User: The target is an HPt domain-containing protein from Paracoccaceae: MVHGLDANSAAQLNAGLARIRERFISSLSDRIDSFYELLSDLQDDTRWAESCAELRANAHKLHGICGSVGFAAIGENAARLEQKIDSLGPDLHRNNIDDVRSLLNCLLDEMEQNLDAA

The starting antibody Fv is: VH: EVQLVESGGGLVQPGGSLKLSCAASGFKINNFPMNWVRQAPGKGLEWVARIYRKAYNSDTYYADSVKDRFTISRDDSKNTAYLQMNNLKTEDTAVYYCARDRGRYGSAFAYWGQGTLVTVSS VL: QTVVTQEPSLTVSPGGTVTLTCGSSTGAIVNDFGVNWVQQKPGQAPRGLIGSMGLRFSGTPARFSGSLLGGKAALTLSGVQPEDEAEYYCLLYENDLWVFGGGTKLTVL

Modelled complex:
Amino acid sequence: MVHGLDANSAAQLNAGLARIRERFISSLSDRIDSFYELLSDLQDDTRWAESCAELRANAHKLHGICGSVGFAAIGENAARLEQKIDSLGPDLHRNNIDDVRSLLNCLLDEMEQNLDAA
Amino acid sequence: EVQLVESGGGLVQPGGSLKLSCAASGFKINNFPMNWVRQAPGKGLEWVARIYRKAYNSDTYYADSVKDRFTISRDDSKNTAYLQMNNLKTEDTAVYYCARDRGRYGSAFAYWGQGTLVTVSS
Amino acid sequence: QTVVTQEPSLTVSPGGTVTLTCGSSTGAIVNDFGVNWVQQKPGQAPRGLIGSMGLRFSGTPARFSGSLLGGKAALTLSGVQPEDEAEYYCLLYENDLWVFGGGTKLTVL
Repeated sequence: MVHGLDANSAAQLNAGLARIRERFISSLSDRIDSFYELLSDLQDDTRWAESCAELRANAHKLHGICGSVGFAAIGENAARLEQKIDSLGPDLHRNNIDDVRSLLNCLLDEMEQNLDAA
Repeated sequence: EVQLVESGGGLVQPGGSLKLSCAASGFKINNFPMNWVRQAPGKGLEWVARIYRKAYNSDTYYADSVKDRFTISRDDSKNTAYLQMNNLKTEDTAVYYCARDRGRYGSAFAYWGQGTLVTVSS
Repeated sequence: QTVVTQEPSLTVSPGGTVTLTCGSSTGAIVNDFGVNWVQQKPGQAPRGLIGSMGLRFSGTPARFSGSLLGGKAALTLSGVQPEDEAEYYCLLYENDLWVFGGGTKLTVL
């Protein structure tokens, strides 16, 4: 139950949220580059399992951050990517990766659109 | 809306120099790698140069045909990329486009400018 | 240094299907990371059609699709329209460099 914020406390909270959102937006170009690096690493069979796990972890973290700061479309695309990786689990292979790549492309496109809008 | 506008083209004699500008609007160039691509009259597209974001030390890469003569640069505070062209040759005659990549390892050139014509002729 | 090879020209009837290919001198193209397609109509600036991993850029009609085919990148146009008459370039990302193919002139008649 959240009650009783006076106008000054609400203003301080809103200013804090704005700074967090600005920092998140400024991080998106680095996040895009990291996702491309992971996707490139998926072409190396010796790094497959590690790269898939890192991809999932980055999607999970991004979904969690977006739940806090209100970038719903980015969060939804990150959640779909995470869920697809989880649904395939240890059976995720090069020959069934296309859905993961497609969902990653949607996530990248959404992040880029938010950079353009800032 | 995302826009790129090239300027600075013109007629120059061999051995001369020109500096091209690419003014961006609708986005901040500090978030993206930037490229120059050229097209000689009646010919195909040729990539010329790329400059990475500050996070990658604004590292630069050049096609062999222009290496050591051309310098790509960026001024993020002016939202503008540049191409300094020195020791120009007749084979540098082309329309020069700037273009934006999506990321470091690249998805190409979603957005292009209209181009600026450079003519190198005696 | 990498040479990127495309068909110099192809012809297709309106409503037909055509596939343009893009090959690399360095070996088979086994993934579409760094494979991109650009359209240029006569007298116009180029326009991006398809980026890495087959993503259509905004404004690219659904009849354009990117894929891999027998060690080459492929751009397939299904239900070709007269306005698709243009030059099509593939470009490959290699060692921090972009390498354009020679372009394919598509004639729609």

Where do they meet?

Advisor: On a helical face where acidic target residues D30, D33, D109, E112 and D116 pair with heavy-chain arginines, beside a patch formed by Y36, L39 and S40. Binder residues are marked HC (heavy chain) or LC (light chain), unmarked residues are the target's, and each chain is numbered sequentially. All structures and binding effects here are computed predictions, not experimental findings.

User: Taking the best design so far as the parent each time, what do HC Y105D and LC M53F do?

Advisor: The mutant is predicted to bind much more weakly. In the parent, HC Y105 rests on Y36 and E37, and LC M53 on L39 and N105; the mutant has no reliable placement. Aspartate near E37 may be repelled.

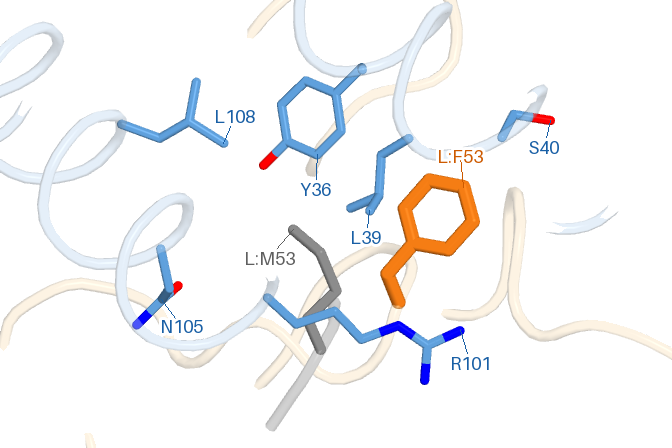
LC M53F near Y36, L39 and N105, with the old side chain gray, the new orange and target residues blue. Dashes in these pictures mark polar contacts in a single prediction; the text goes by what most predictions agree on, which may be fewer bonds.

User: And HC G103F with LC M53F?

Advisor: The modelled interface improves, making this the parent. HC G103 only grazes D33, whereas HC F103 lies against D33 and Y36. LC F53 gives up N105 but covers Y36, L39, S40 and Q43. Burying Y36 between rings plausibly helps, though neither edit is isolated.

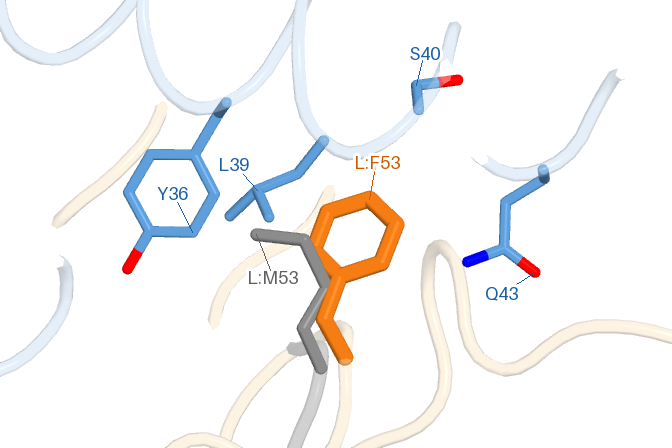
LC M53F beside Y36, L39, S40 and Q43, with the old binder overlaid on the new pose.

User: What about HC R53K and LC F33R?

Advisor: Predicted binding is essentially unchanged, so the parent stays. HC K53 keeps the D33 salt bridge, loses D30 and hydrogen-bonds to S29. LC R33 turns a faint S40 contact into a hydrogen bond.

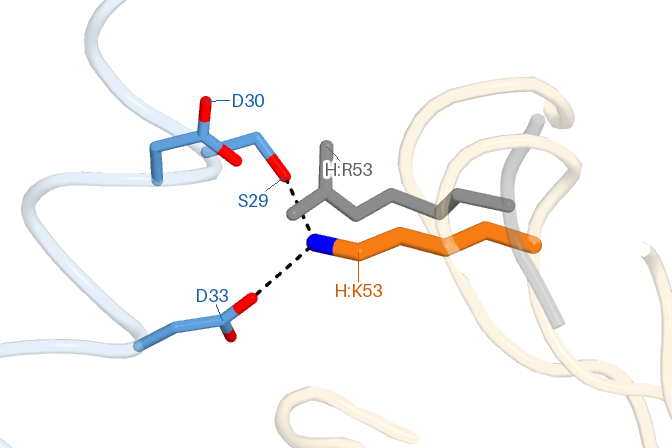
HC R53K near S29, D30 and D33.

User: HC F32W with LC L55N?

Advisor: The predicted effect is negative. HC W32 retains E112 but loses L115. LC L55 sits against Y36 and N105, while polar LC N55 merely brushes N105 and D109, and LC R56 loses its backbone hydrogen bond to N105. Reduced nonpolar contact may explain it.

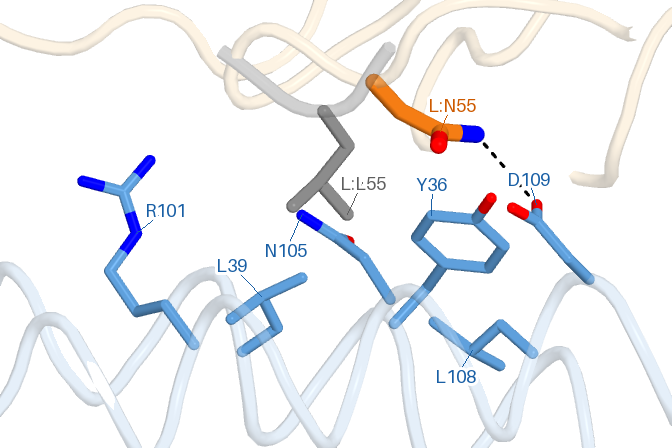
LC L55N near Y36, N105 and D109.

User: HC G106L with LC L55N?

Advisor: The calculation strongly disfavors this pair and finds no dependable pose. The leucine against Y36 and N105 is gone. HC G106 has no lasting target contact, so its replacement may act through loop shape.

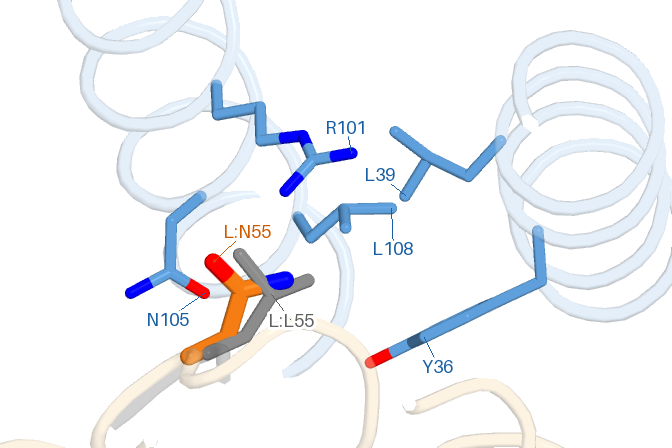
LC L55N, overlaid on the parent's pose near Y36 and N105.

User: How do HC N31L and HC S107V fare?

Advisor: They are predicted to diminish binding sharply, leaving the placement uncertain. HC N31 hydrogen-bonds to S29 and touches L115, while HC S107 only skims Y36. Leucine's side chain cannot hydrogen-bond, which may contribute.

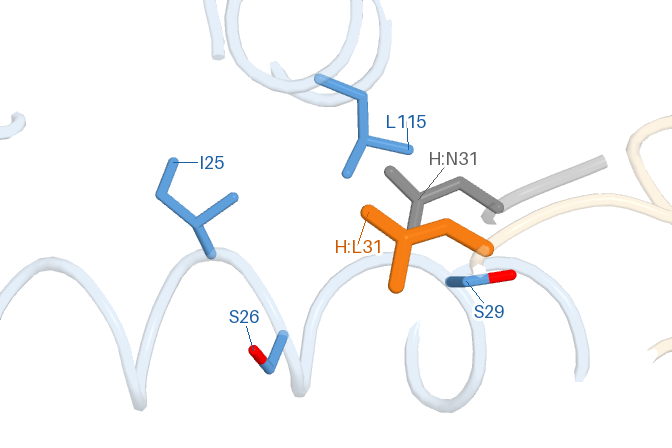
HC N31L near S29 and L115.

User: And HC N31Y with LC L55Y?

Advisor: The modelled interface deteriorates severely, with no settled arrangement. Bulky rings may not fit where HC N31 meets S29 and L115, or where LC L55 meets Y36 and N105.

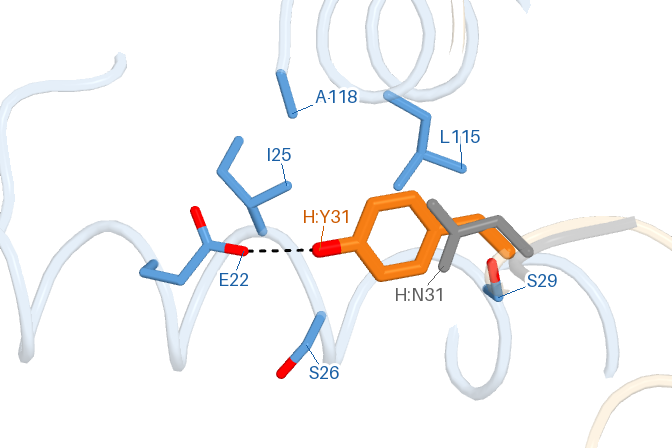
HC N31Y near I25, S26, S29 and L115.

User: HC F103Y and HC R104N?

Advisor: The predicted effect is strongly negative, and no credible pose emerges. Neutral asparagine cannot reproduce HC R104's salt bridge to E37, and tyrosine adds a hydroxyl to the ring lying on D33 and Y36. Either could matter.

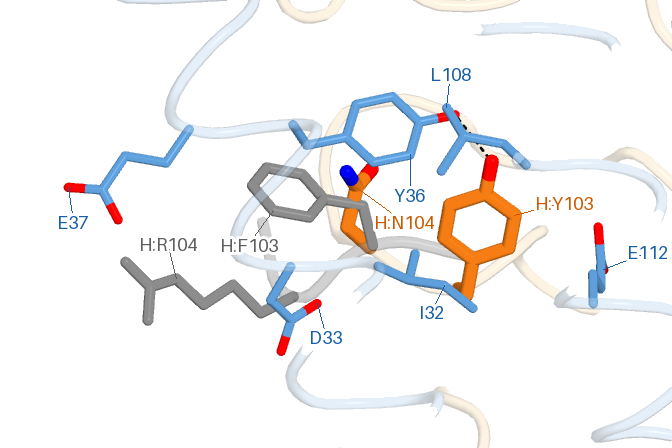
HC F103Y and HC R104N near D33, Y36 and E37.

User: What if HC F103Y comes with HC Y105P?

Advisor: This mutant is predicted to bind more weakly. The pose shifts, taking HC Y103 from D33 and Y36 to S29, E112 and L115, and breaking HC R53's salt bridge to D30. HC P105 loses a marginal E37 contact. The hydroxyl or proline's constrained backbone could drive the shift.

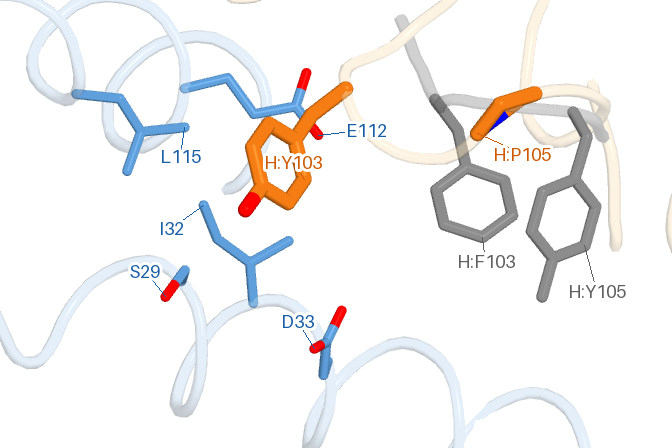
HC F103Y and HC Y105P with S29, E112 and L115, the old binder overlaid on the new pose.

User: HC A55Y with HC R100H?

Advisor: Predicted binding falls steeply, without a trustworthy pose. HC A55 hardly reaches D30, but HC R100 forms salt bridges with E112 and D116, which the shorter, mostly neutral histidine probably cannot sustain.

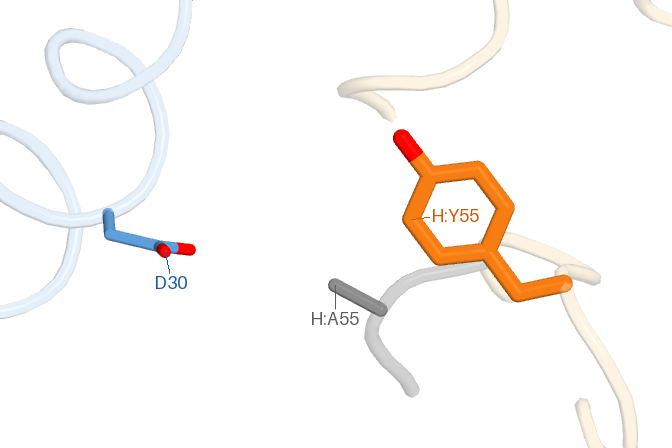
HC A55Y, overlaid on the parent's pose near D30.

User: LC D32Q with LC F53T?

Advisor: These are heavily disfavored by the calculation, which cannot place the binder reliably. LC D32 only brushes Q43 and R101, whereas LC F53 spans Y36, L39, S40 and Q43. Threonine is probably too small to cover that patch.

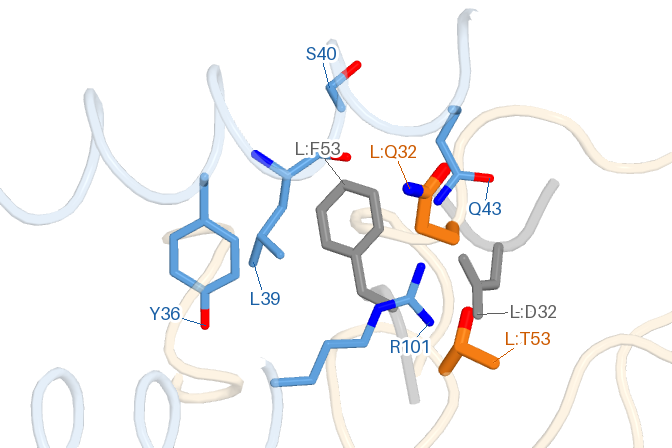
LC F53T and LC D32Q, overlaid on the parent's pose near Y36, Q43 and R101.

User: HC F32Y with LC V30T?

Advisor: The mutant is predicted to bind more tightly and becomes the parent. HC Y32 stays against L115 and trades contact with E112 for a hydrogen bond to D116, whose carboxylate suits a hydroxyl donor. LC position 30 has no persistent contact before or after, so tyrosine is the likelier cause, though it is not tested alone.

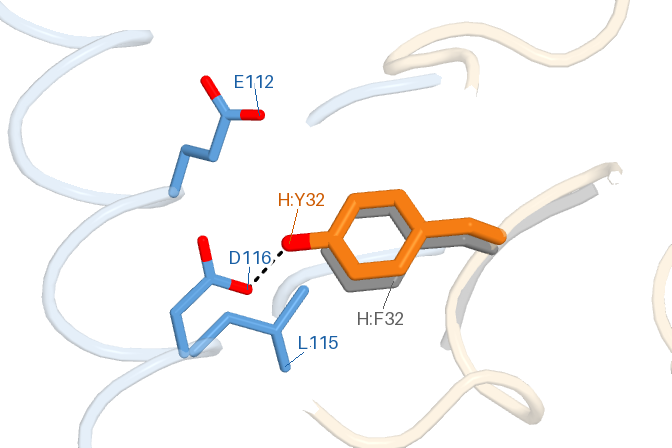
HC F32Y near E112, L115 and D116.

User: What do LC F33R and LC E94H do?

Advisor: The predicted effect is neutral, and neither is kept. LC R33 hydrogen-bonds to S40 where the ring leans on it, and LC N31 loses contact with Q43. LC position 94 stays off the target.

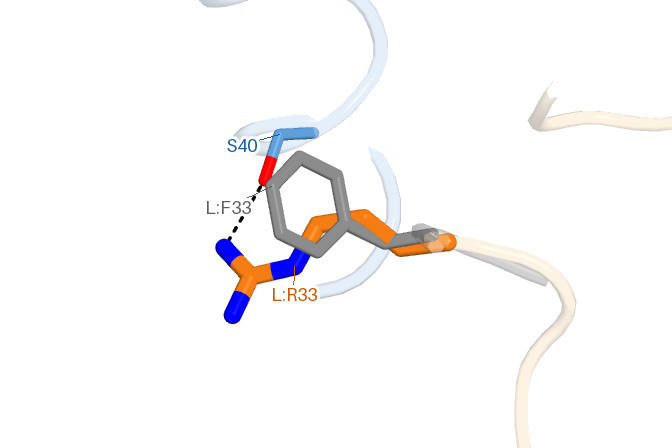
LC F33R beside S40.

User: And LC F33R with HC G106L?

Advisor: The modelled interface deteriorates. LC R33 again bonds to S40, and HC L106 makes no stable contact. Despite small gains elsewhere, HC N31 loses its backbone hydrogen bond to S29 and HC Y32 leaves L115. Since LC F33R is tolerated in other pairings, suspicion falls on the leucine.

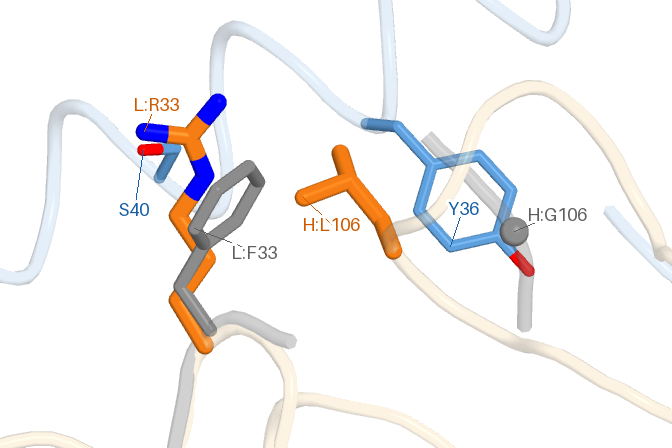
LC F33R and HC G106L with Y36 and S40.

User: What about HC G106L and LC L55N on this parent?

Advisor: They are predicted to diminish binding. LC N55 keeps N105 but drops Y36 and R101, and LC R56 loses its bond to N105. HC L106 still does not engage the target, yet the same S29 and L115 losses recur, suggesting an indirect disturbance.

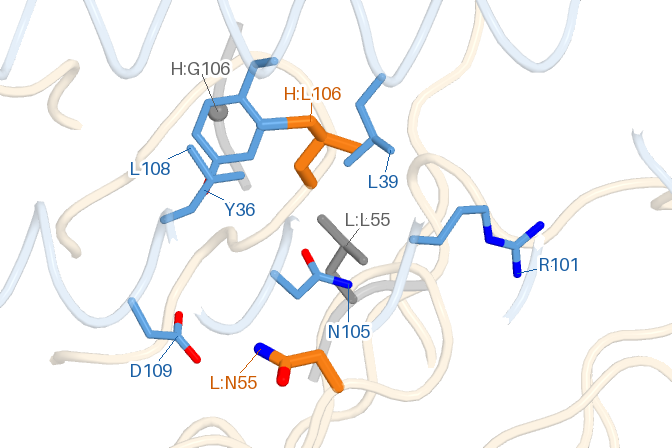
LC L55N and HC G106L with Y36, R101 and N105.

User: HC Y32H with HC R100D?

Advisor: This mutant is predicted to bind far more weakly, with no convincing pose. Aspartate puts negative charge where arginine pairs with E112 and D116, probably causing repulsion. Histidine may also fail to replace tyrosine at L115 and D116.

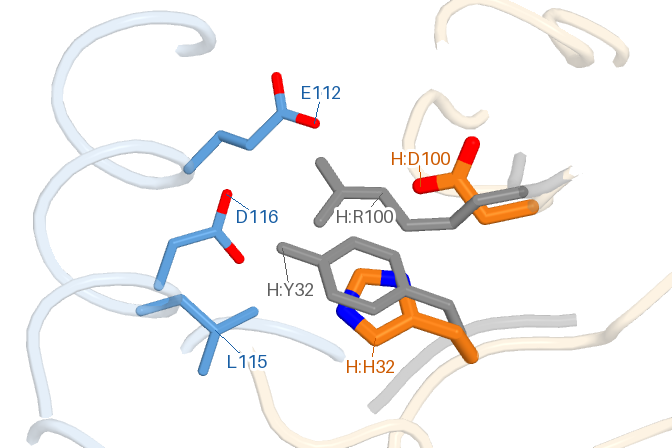
HC Y32H and HC R100D, overlaid on the parent's pose near E112, L115 and D116.

User: LC F33L with LC F53M?

Advisor: The modelled interface holds level, and the parent stays. LC M53 touches L39, R101 and N105, giving up Y36, S40 and Q43, while LC L33 extends from S40 to Y36 and L39. The leucine may compensate, or the ring at LC position 53 may simply be dispensable.

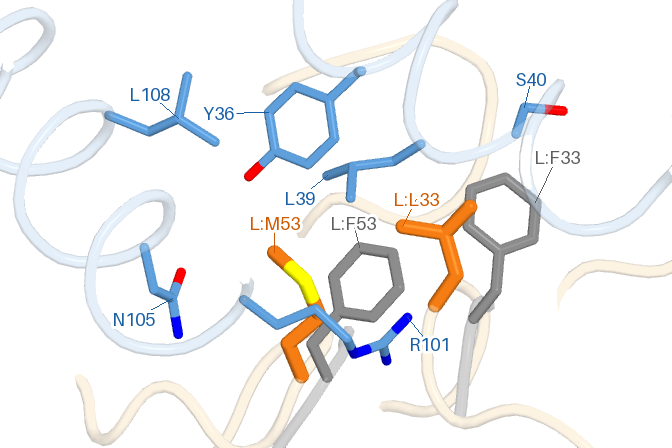
LC F53M and LC F33L near Y36, L39 and S40, with the old binder overlaid on the new pose.

User: Which design is best overall?

Advisor: The one carrying HC F32Y, HC G103F, LC V30T and LC M53F: VH: EVQLVESGGGLVQPGGSLKLSCAASGFKINNYPMNWVRQAPGKGLEWVARIYRKAYNSDTYYADSVKDRFTISRDDSKNTAYLQMNNLKTEDTAVYYCARDRFRYGSAFAYWGQGTLVTVSS VL: QTVVTQEPSLTVSPGGTVTLTCGSSTGAITNDFGVNWVQQKPGQAPRGLIGSFGLRFSGTPARFSGSLLGGKAALTLSGVQPEDEAEYYCLLYENDLWVFGGGTKLTVL

It is predicted to bind much more tightly than the start, with moderate confidence in the modelled interface.

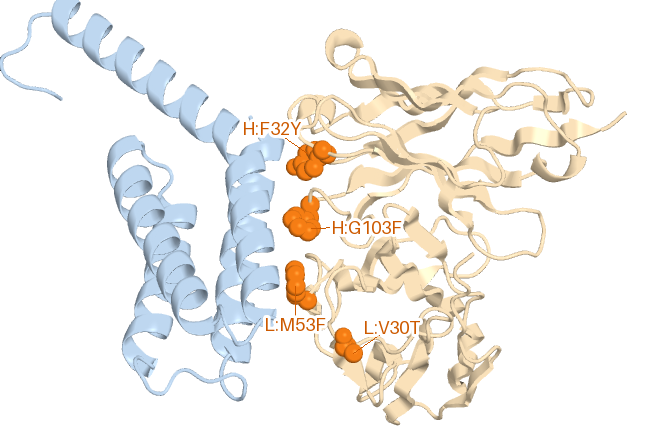
The final complex, with the target pale blue, the binder pale orange and changed side chains as orange spheres.

User: What does this target want from a binder?

Advisor: The predictions favor positive charge facing its acids: HC R53 at D30 and D33, HC R100 at E112 and D116, HC R102 at D109 and E112, and HC R104 at E37. They also favor nonpolar cover around Y36 and L39 from HC F103, LC F53 and LC L55, with hydrogen bonds from HC N31 to S29 and HC Y32 to D116. Lysine appears tolerated at HC position 53, as does arginine at LC position 33, or leucine there alongside LC M53.

Because the edits come in pairs, individual roles remain inferences. The calculations argue against removing the charge of HC R100 or HC R104, placing an acid near E37, putting small polar residues at LC positions 53 or 55, adding a hydroxyl to HC F103, and replacing HC N31 or HC G106 with bulky, hydrophobic side chains.